Side-chain edits in a minibinder against a CheB-type methylesterase domain

The target is the CheB-type methylesterase domain of protein-glutamate methylesterase/protein-glutamine glutaminase 2 from Rhodopseudomonas palustris.

Target sequence: PAPGLVLIGTSTGGPAALNILLPQLPADFPWPVLIAQHLPATFTGAFAKRLDRECALNVVEVDVPRQLEPGTVYIGRGDADVIVAPRPSGLIALSVPARRDYPWHPSVERMVDSALEHYDGKRLLGVLMTGMGDDGATAMTRLQALGGRTIAEAESTAVVWGMPGELVRQGGATLVLPVEEIAAAVIEWGNAD

Starting binder sequence: MSKEIEAFLKKYLGDFGETPKTEEGIIMQAASVAVFLIQNPNSSEETKEDAEKFLEKLAEKLQ

The two are predicted to dock like this:
Amino acid sequence: PAPGLVLIGTSTGGPAALNILLPQLPADFPWPVLIAQHLPATFTGAFAKRLDRECALNVVEVDVPRQLEPGTVYIGRGDADVIVAPRPSGLIALSVPARRDYPWHPSVERMVDSALEHYDGKRLLGVLMTGMGDDGATAMTRLQALGGRTIAEAESTAVVWGMPGELVRQGGATLVLPVEEIAAAVIEWGNAD
Amino acid sequence: MSKEIEAFLKKYLGDFGETPKTEEGIIMQAASVAVFLIQNPNSSEETKEDAEKFLEKLAEKLQ
């Protein structure tokens, strides 16, 4: 079957959380991973390069349009929004000008909504981790309602239990897990079906 | 630079569990905190200015 997509949103405290989660994903993990981390553009390239050194998967910034393929983690560029878009070659990740009606960039909400336009919801796995506010919670709740699965980082490990806490409050979290346990669930679900 | 960044993190997050082990990791974590402080409506003007200045220092380190 065609690979699905893992969608991860983070903000305050996210870099450390991702450095715990992403290195645990094996080189043969079957789904591409797309990430919106709230950071400015001057940081997102270096951030991807650092993660690339720590991970079995390739990690790249979406500084140009990029085909969504297994084996790679895609980091949305700061000061922009990252979206999933169709091309004749297949689905890509693309950085687009930030929409001002979203308060945080890259917007997790926008990223997840764009994926829902092009994937069967059952092929999507959402992860919402540490961060202030509620970015991504509504779109991730909708992802779950459409047959996808979601993980909220547990309050016990989140630097700021805002974004994942809001996902829980909306009833959109399939699992609530401490950051150290998230990768195992992602691996299990990516390898299922 | 590492000591200054650790002081910034302690000031605004307190004593949290796991801290990144590399200078680049600490820089990225601090950047995520600075973004929060700048954009938080409850931050004082002094706090926002402190965070903006620190974010600039962090960005220079990446250059």

Nothing here is measured; all structures and outcomes are computed predictions.

Owing to the binder edit A31->I, the modelled complex weakens relative to the starting design, which remains the reference, the best design so far. A31, in the binder's second helix, rests against target F43. Isoleucine also reaches target L39, but binder M28 loses contact with target F43 and A46, and binder L58 with F43. The larger side chain probably crowds its neighbors off this hydrophobic patch.

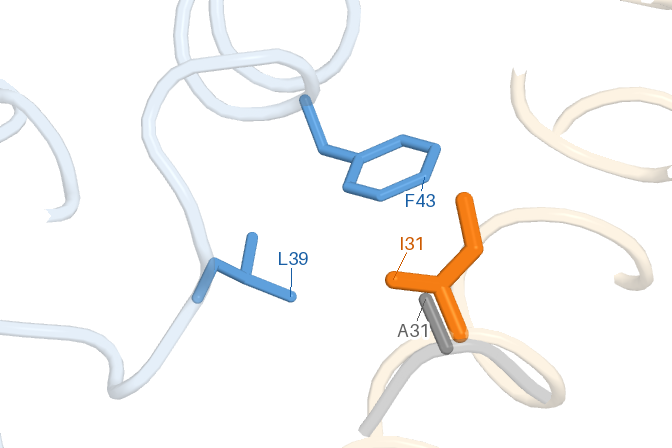
A31->I beside target L39 and F43, with the old side chain gray, the new one orange and target residues blue. In every panel, a dashed line is a polar contact in that particular model; the discussion ignores those that don't recur across predictions.

The predicted effect of P20->W on binding is negligible. The binder's loop proline only grazes target A16, whereas tryptophan lies against it, and binder T19 gains a backbone hydrogen bond to target N19. The added contacts bring no evident benefit, and the reference stands.

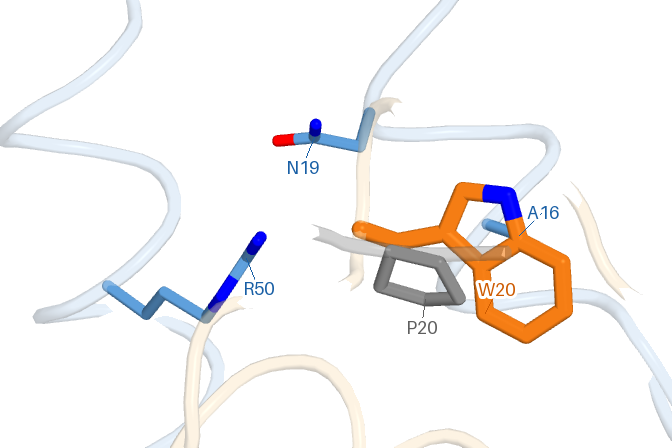
P20->W with target A16, N19 and R50.

The variant combining E18->L and E24->Q is predicted to bind about as well as the reference and is not kept. Leucine gives a previously unengaged loop position contacts with target A16 and V159. Glutamine, however, gives up the salt bridge from binder E24 to target R53 and only brushes target A46 and R50. A hydrophobic gain may offset an electrostatic loss.

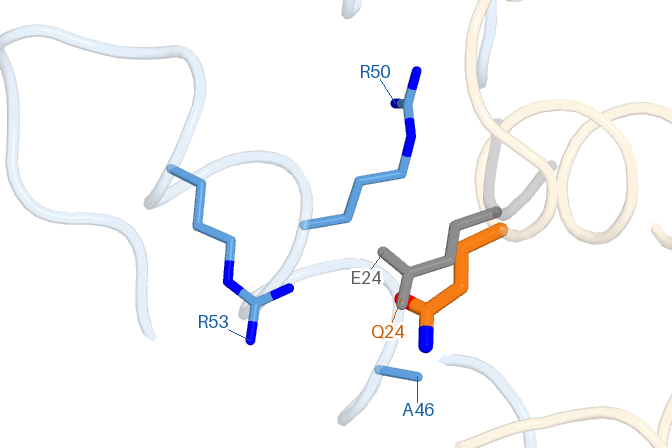
E24->Q with target A46, R50 and R53.

When the binder is modified by F36->N, its predicted affinity rises sharply. Phenylalanine at this second-helix position touches target M132. Asparagine keeps that contact, adds target W104 and forms a hydrogen bond with target S11. Binder V35 also gains target H38 and L39, and binder I27 gains target F43. A small amide seems to suit these target loops because it offers the serine a polar partner and lets the helix settle closer. This variant becomes the reference.

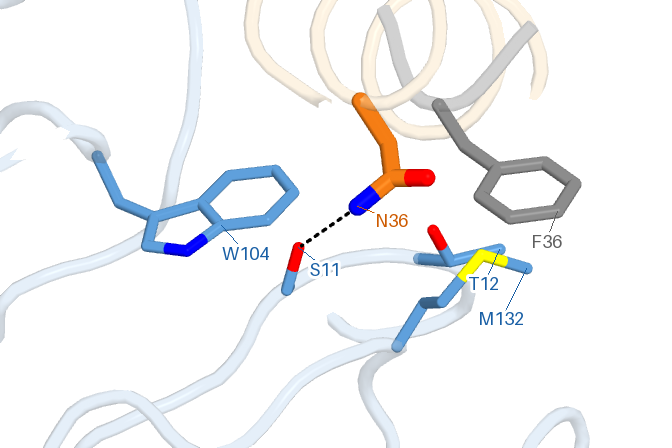
F36->N with target S11, T12, W104 and M132.

With G25->E, S32->W and A59->I in place, predicted binding falls steeply, and the binder cannot be placed reliably on the target. In the reference, binder G25 skims target R50, binder A59 meets target F43, and binder S32 sits against target P15 while hydrogen bonding to the backbone of target G13. All three edits add bulk, and tryptophan removes the serine hydroxyl. Crowding is plausible, but no single edit can be blamed, and none is kept.

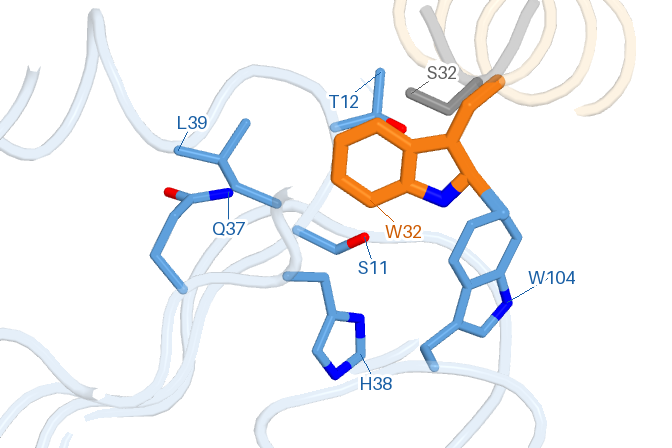
S32->W, with the old binder laid onto the new pose, near target S11, T12, Q37, H38, L39 and W104.

Together, L13->M, N36->L and Q39->I in the binder are expected to lower affinity greatly. Again no dependable arrangement emerges, so only the old contacts offer clues. Binder L13, in the first helix, touches target V159, while binder N36 and Q39 hydrogen bond to target S11 and the backbone of target H105, respectively. Leucine and isoleucine side chains cannot make those bonds, which may explain the decline, although the methionine could contribute. The reference is unchanged.

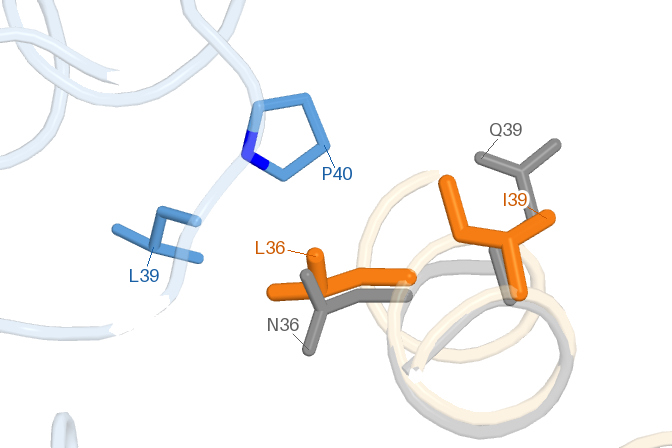
N36->L and Q39->I, with the old binder laid onto the new pose, near target L39 and P40.

Owing to M28->F, Q29->Y and K61->A, the modelled complex strengthens. In the second helix, F28 keeps methionine's contacts with target P15, F43, A46 and F47 and adds R50. Binder Y29 forfeits a hydrogen bond to the backbone of target A16 but extends to target V159. Binder T22 also gains a hydrogen bond to target R50, while position 61, in the third helix, has no lasting contact before or after. Broader packing may be responsible, though this variant cannot apportion the credit. All three edits enter the reference.

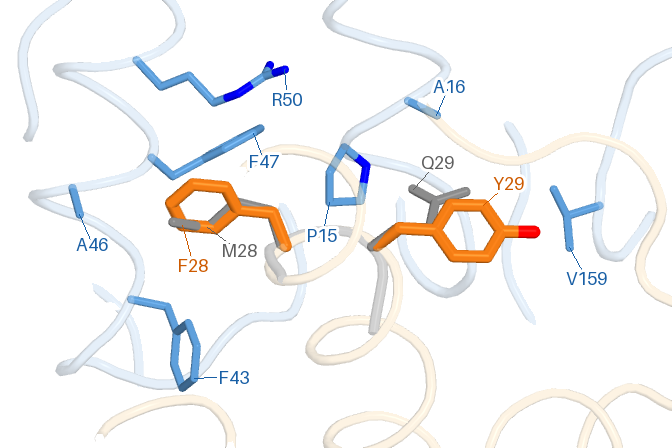
M28->F and Q29->Y with target P15, A16, F43, A46, F47, R50 and V159.

The predicted effect of E24->V on binding is unfavorable. In the reference, this second-helix glutamate forms salt bridges with target R50 and R53. Valine, short and uncharged, hardly reaches R50. Lost charge pairing is the likely cost, one that the accompanying leucine may have masked in the earlier glutamine variant. Glutamate stays.

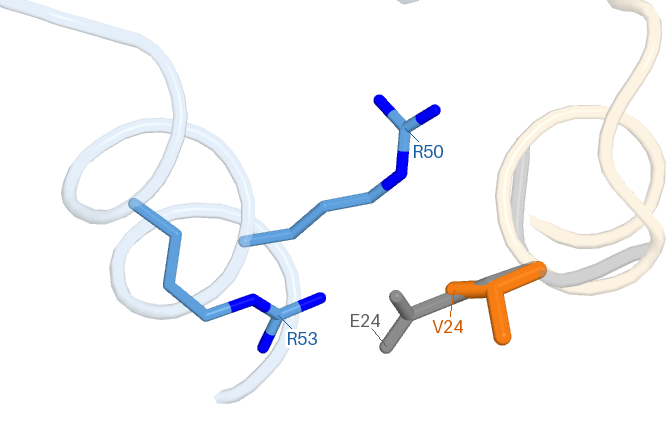
E24->V with target R50 and R53.

The T22->Q variant is predicted to bind slightly less well. Both side chains hydrogen bond from the binder's loop to target R50, and elsewhere binder P41 loses touch with target P103. These contacts do not clearly explain the small decline. The reference keeps threonine.

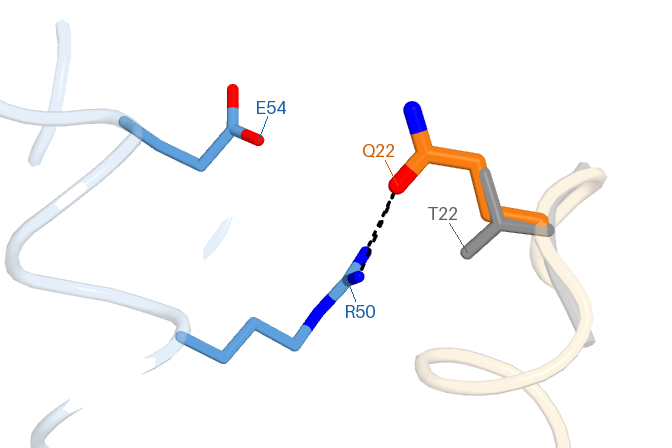
T22->Q with target R50 and E54.

When the binder is modified by S32->T, its computed affinity falls. Threonine preserves the hydrogen bond to the backbone of target G13 and the contact with P15, and adds target S11, T12 and L39. Yet binder L13 parts from target V159, and binder P20 and Y29 from target A16. In so close a fit, an extra methyl group may act as a wedge. Serine is retained.

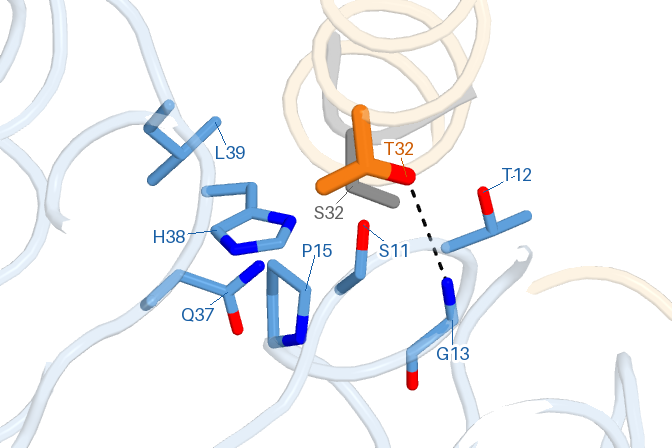
S32->T with target S11, T12, G13, P15, Q37, H38 and L39.

With A31->E in place, predicted binding drops drastically. The variant has no trustworthy bound structure, but alanine's position against target F43 suggests that glutamate would force both bulk and charge into a hydrophobic patch. As with isoleucine, the larger residue is rejected.

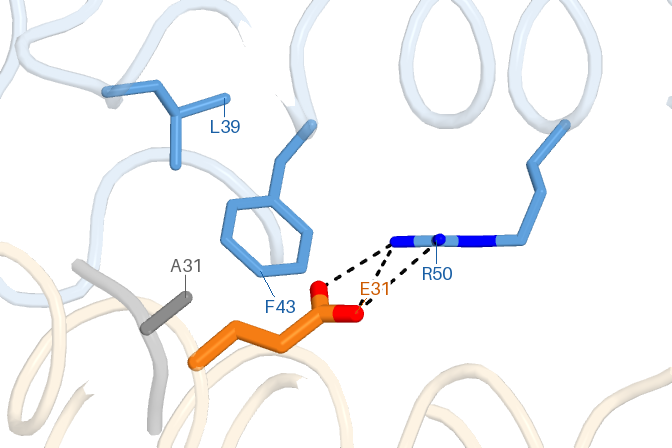
A31->E with target L39, F43 and R50.

V35->T and N42->D in the binder are expected to raise affinity slightly. Threonine, similar in shape to valine, lies against the same target residues, H38, L39 and P40, from the second helix. Binder loop position 42 makes no persistent contact in either form. The contacts leave the small gain unexplained, and both edits join the reference.

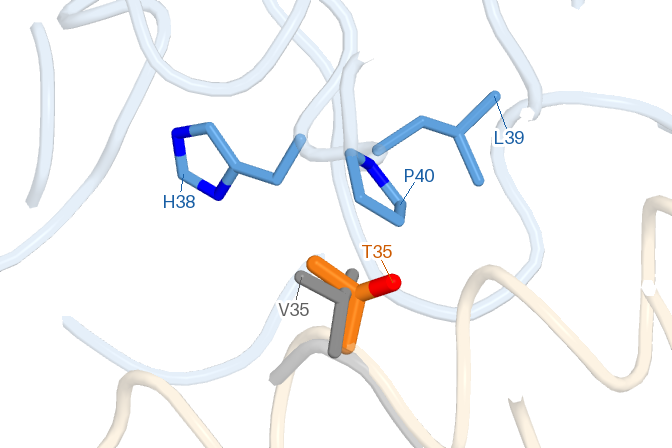
V35->T with target H38, L39 and P40.

Owing to F28->V, Y29->I and L55->N, the modelled complex weakens. Valine keeps target P15 and F47 but loses F43, A46 and R50. Isoleucine keeps target A16 but loses G13 and V159. In the third helix, asparagine only skims target P40 and F43, which leucine covered. Thinner hydrophobic packing probably accounts for the loss, though each edit's share is unknown. None is carried forward.

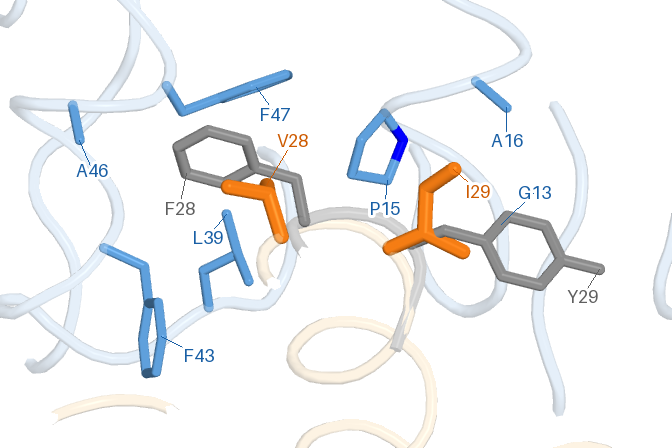
F28->V and Y29->I with target G13, P15, A16, L39, F43, A46 and F47.

The predicted effect of F28->M on binding is about neutral, so the reference keeps phenylalanine. Methionine still covers target P15, F43, A46 and F47, although target R50 loses both this contact and its salt bridge with binder E24. The reversal suggests that the ring is dispensable, and that the earlier joint gain may owe more to Q29->Y or K61->A, of which only the former lies at the interface.

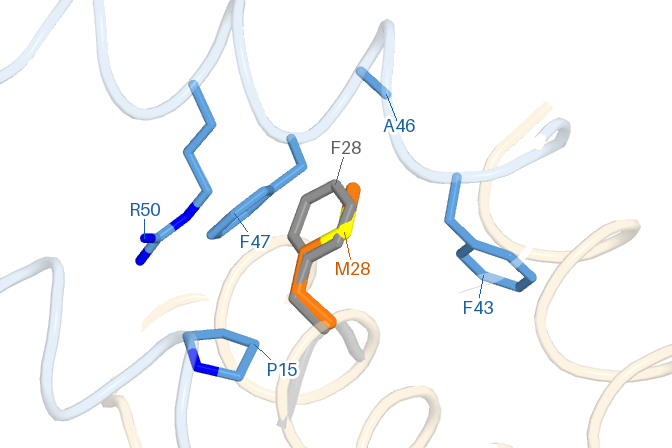
F28->M with target P15, F43, A46, F47 and R50.

The best design overall carries M28->F, Q29->Y, V35->T, F36->N, N42->D and K61->A, and is predicted to bind far better than the starting design.

Final binder sequence: MSKEIEAFLKKYLGDFGETPKTEEGIIFYAASVATNLIQNPDSSEETKEDAEKFLEKLAEALQ

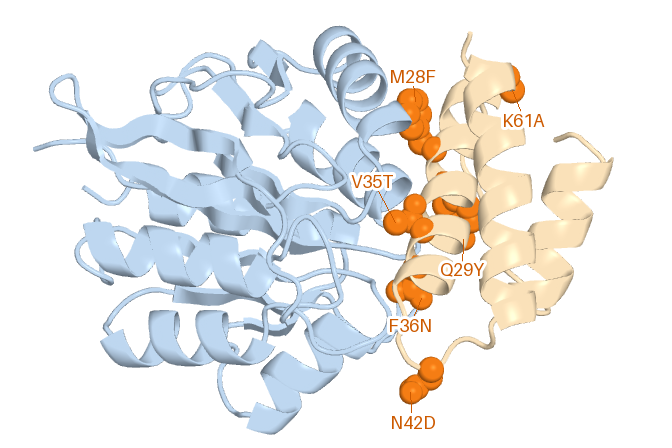
The final complex, with the target pale blue, the binder pale orange and side chains that differ from the start as orange spheres.

The predictions favor a binder whose second helix carries most of the interface and matches each patch of the target in turn. The clearest gain comes from asparagine at binder position 36, a small polar partner for target S11 beside W104. Binder Q39 adds a hydrogen bond to the target backbone nearby, and threonine or valine fits position 35. Toward the other end of the helix, glutamate at 24 pairs with target R50 and R53, with binder T22 in support.

The patch around target F43 favors a sizeable hydrophobic side chain at binder position 28, either phenylalanine or methionine, backed by binder L55, L58, A59 and L62 in the third helix. Tyrosine at 29 spans target G13, A16 and V159, though its benefit is not isolated. Binder positions 31 and 32 fare best kept small, as alanine and serine. The predictions argue against bulk at either, charge at 31 and valine at 24. Less certainly, since those edits come in groups, they also discourage replacing the amides at 36 and 39 with hydrophobic side chains or thinning the packing at 28, 29 and 55.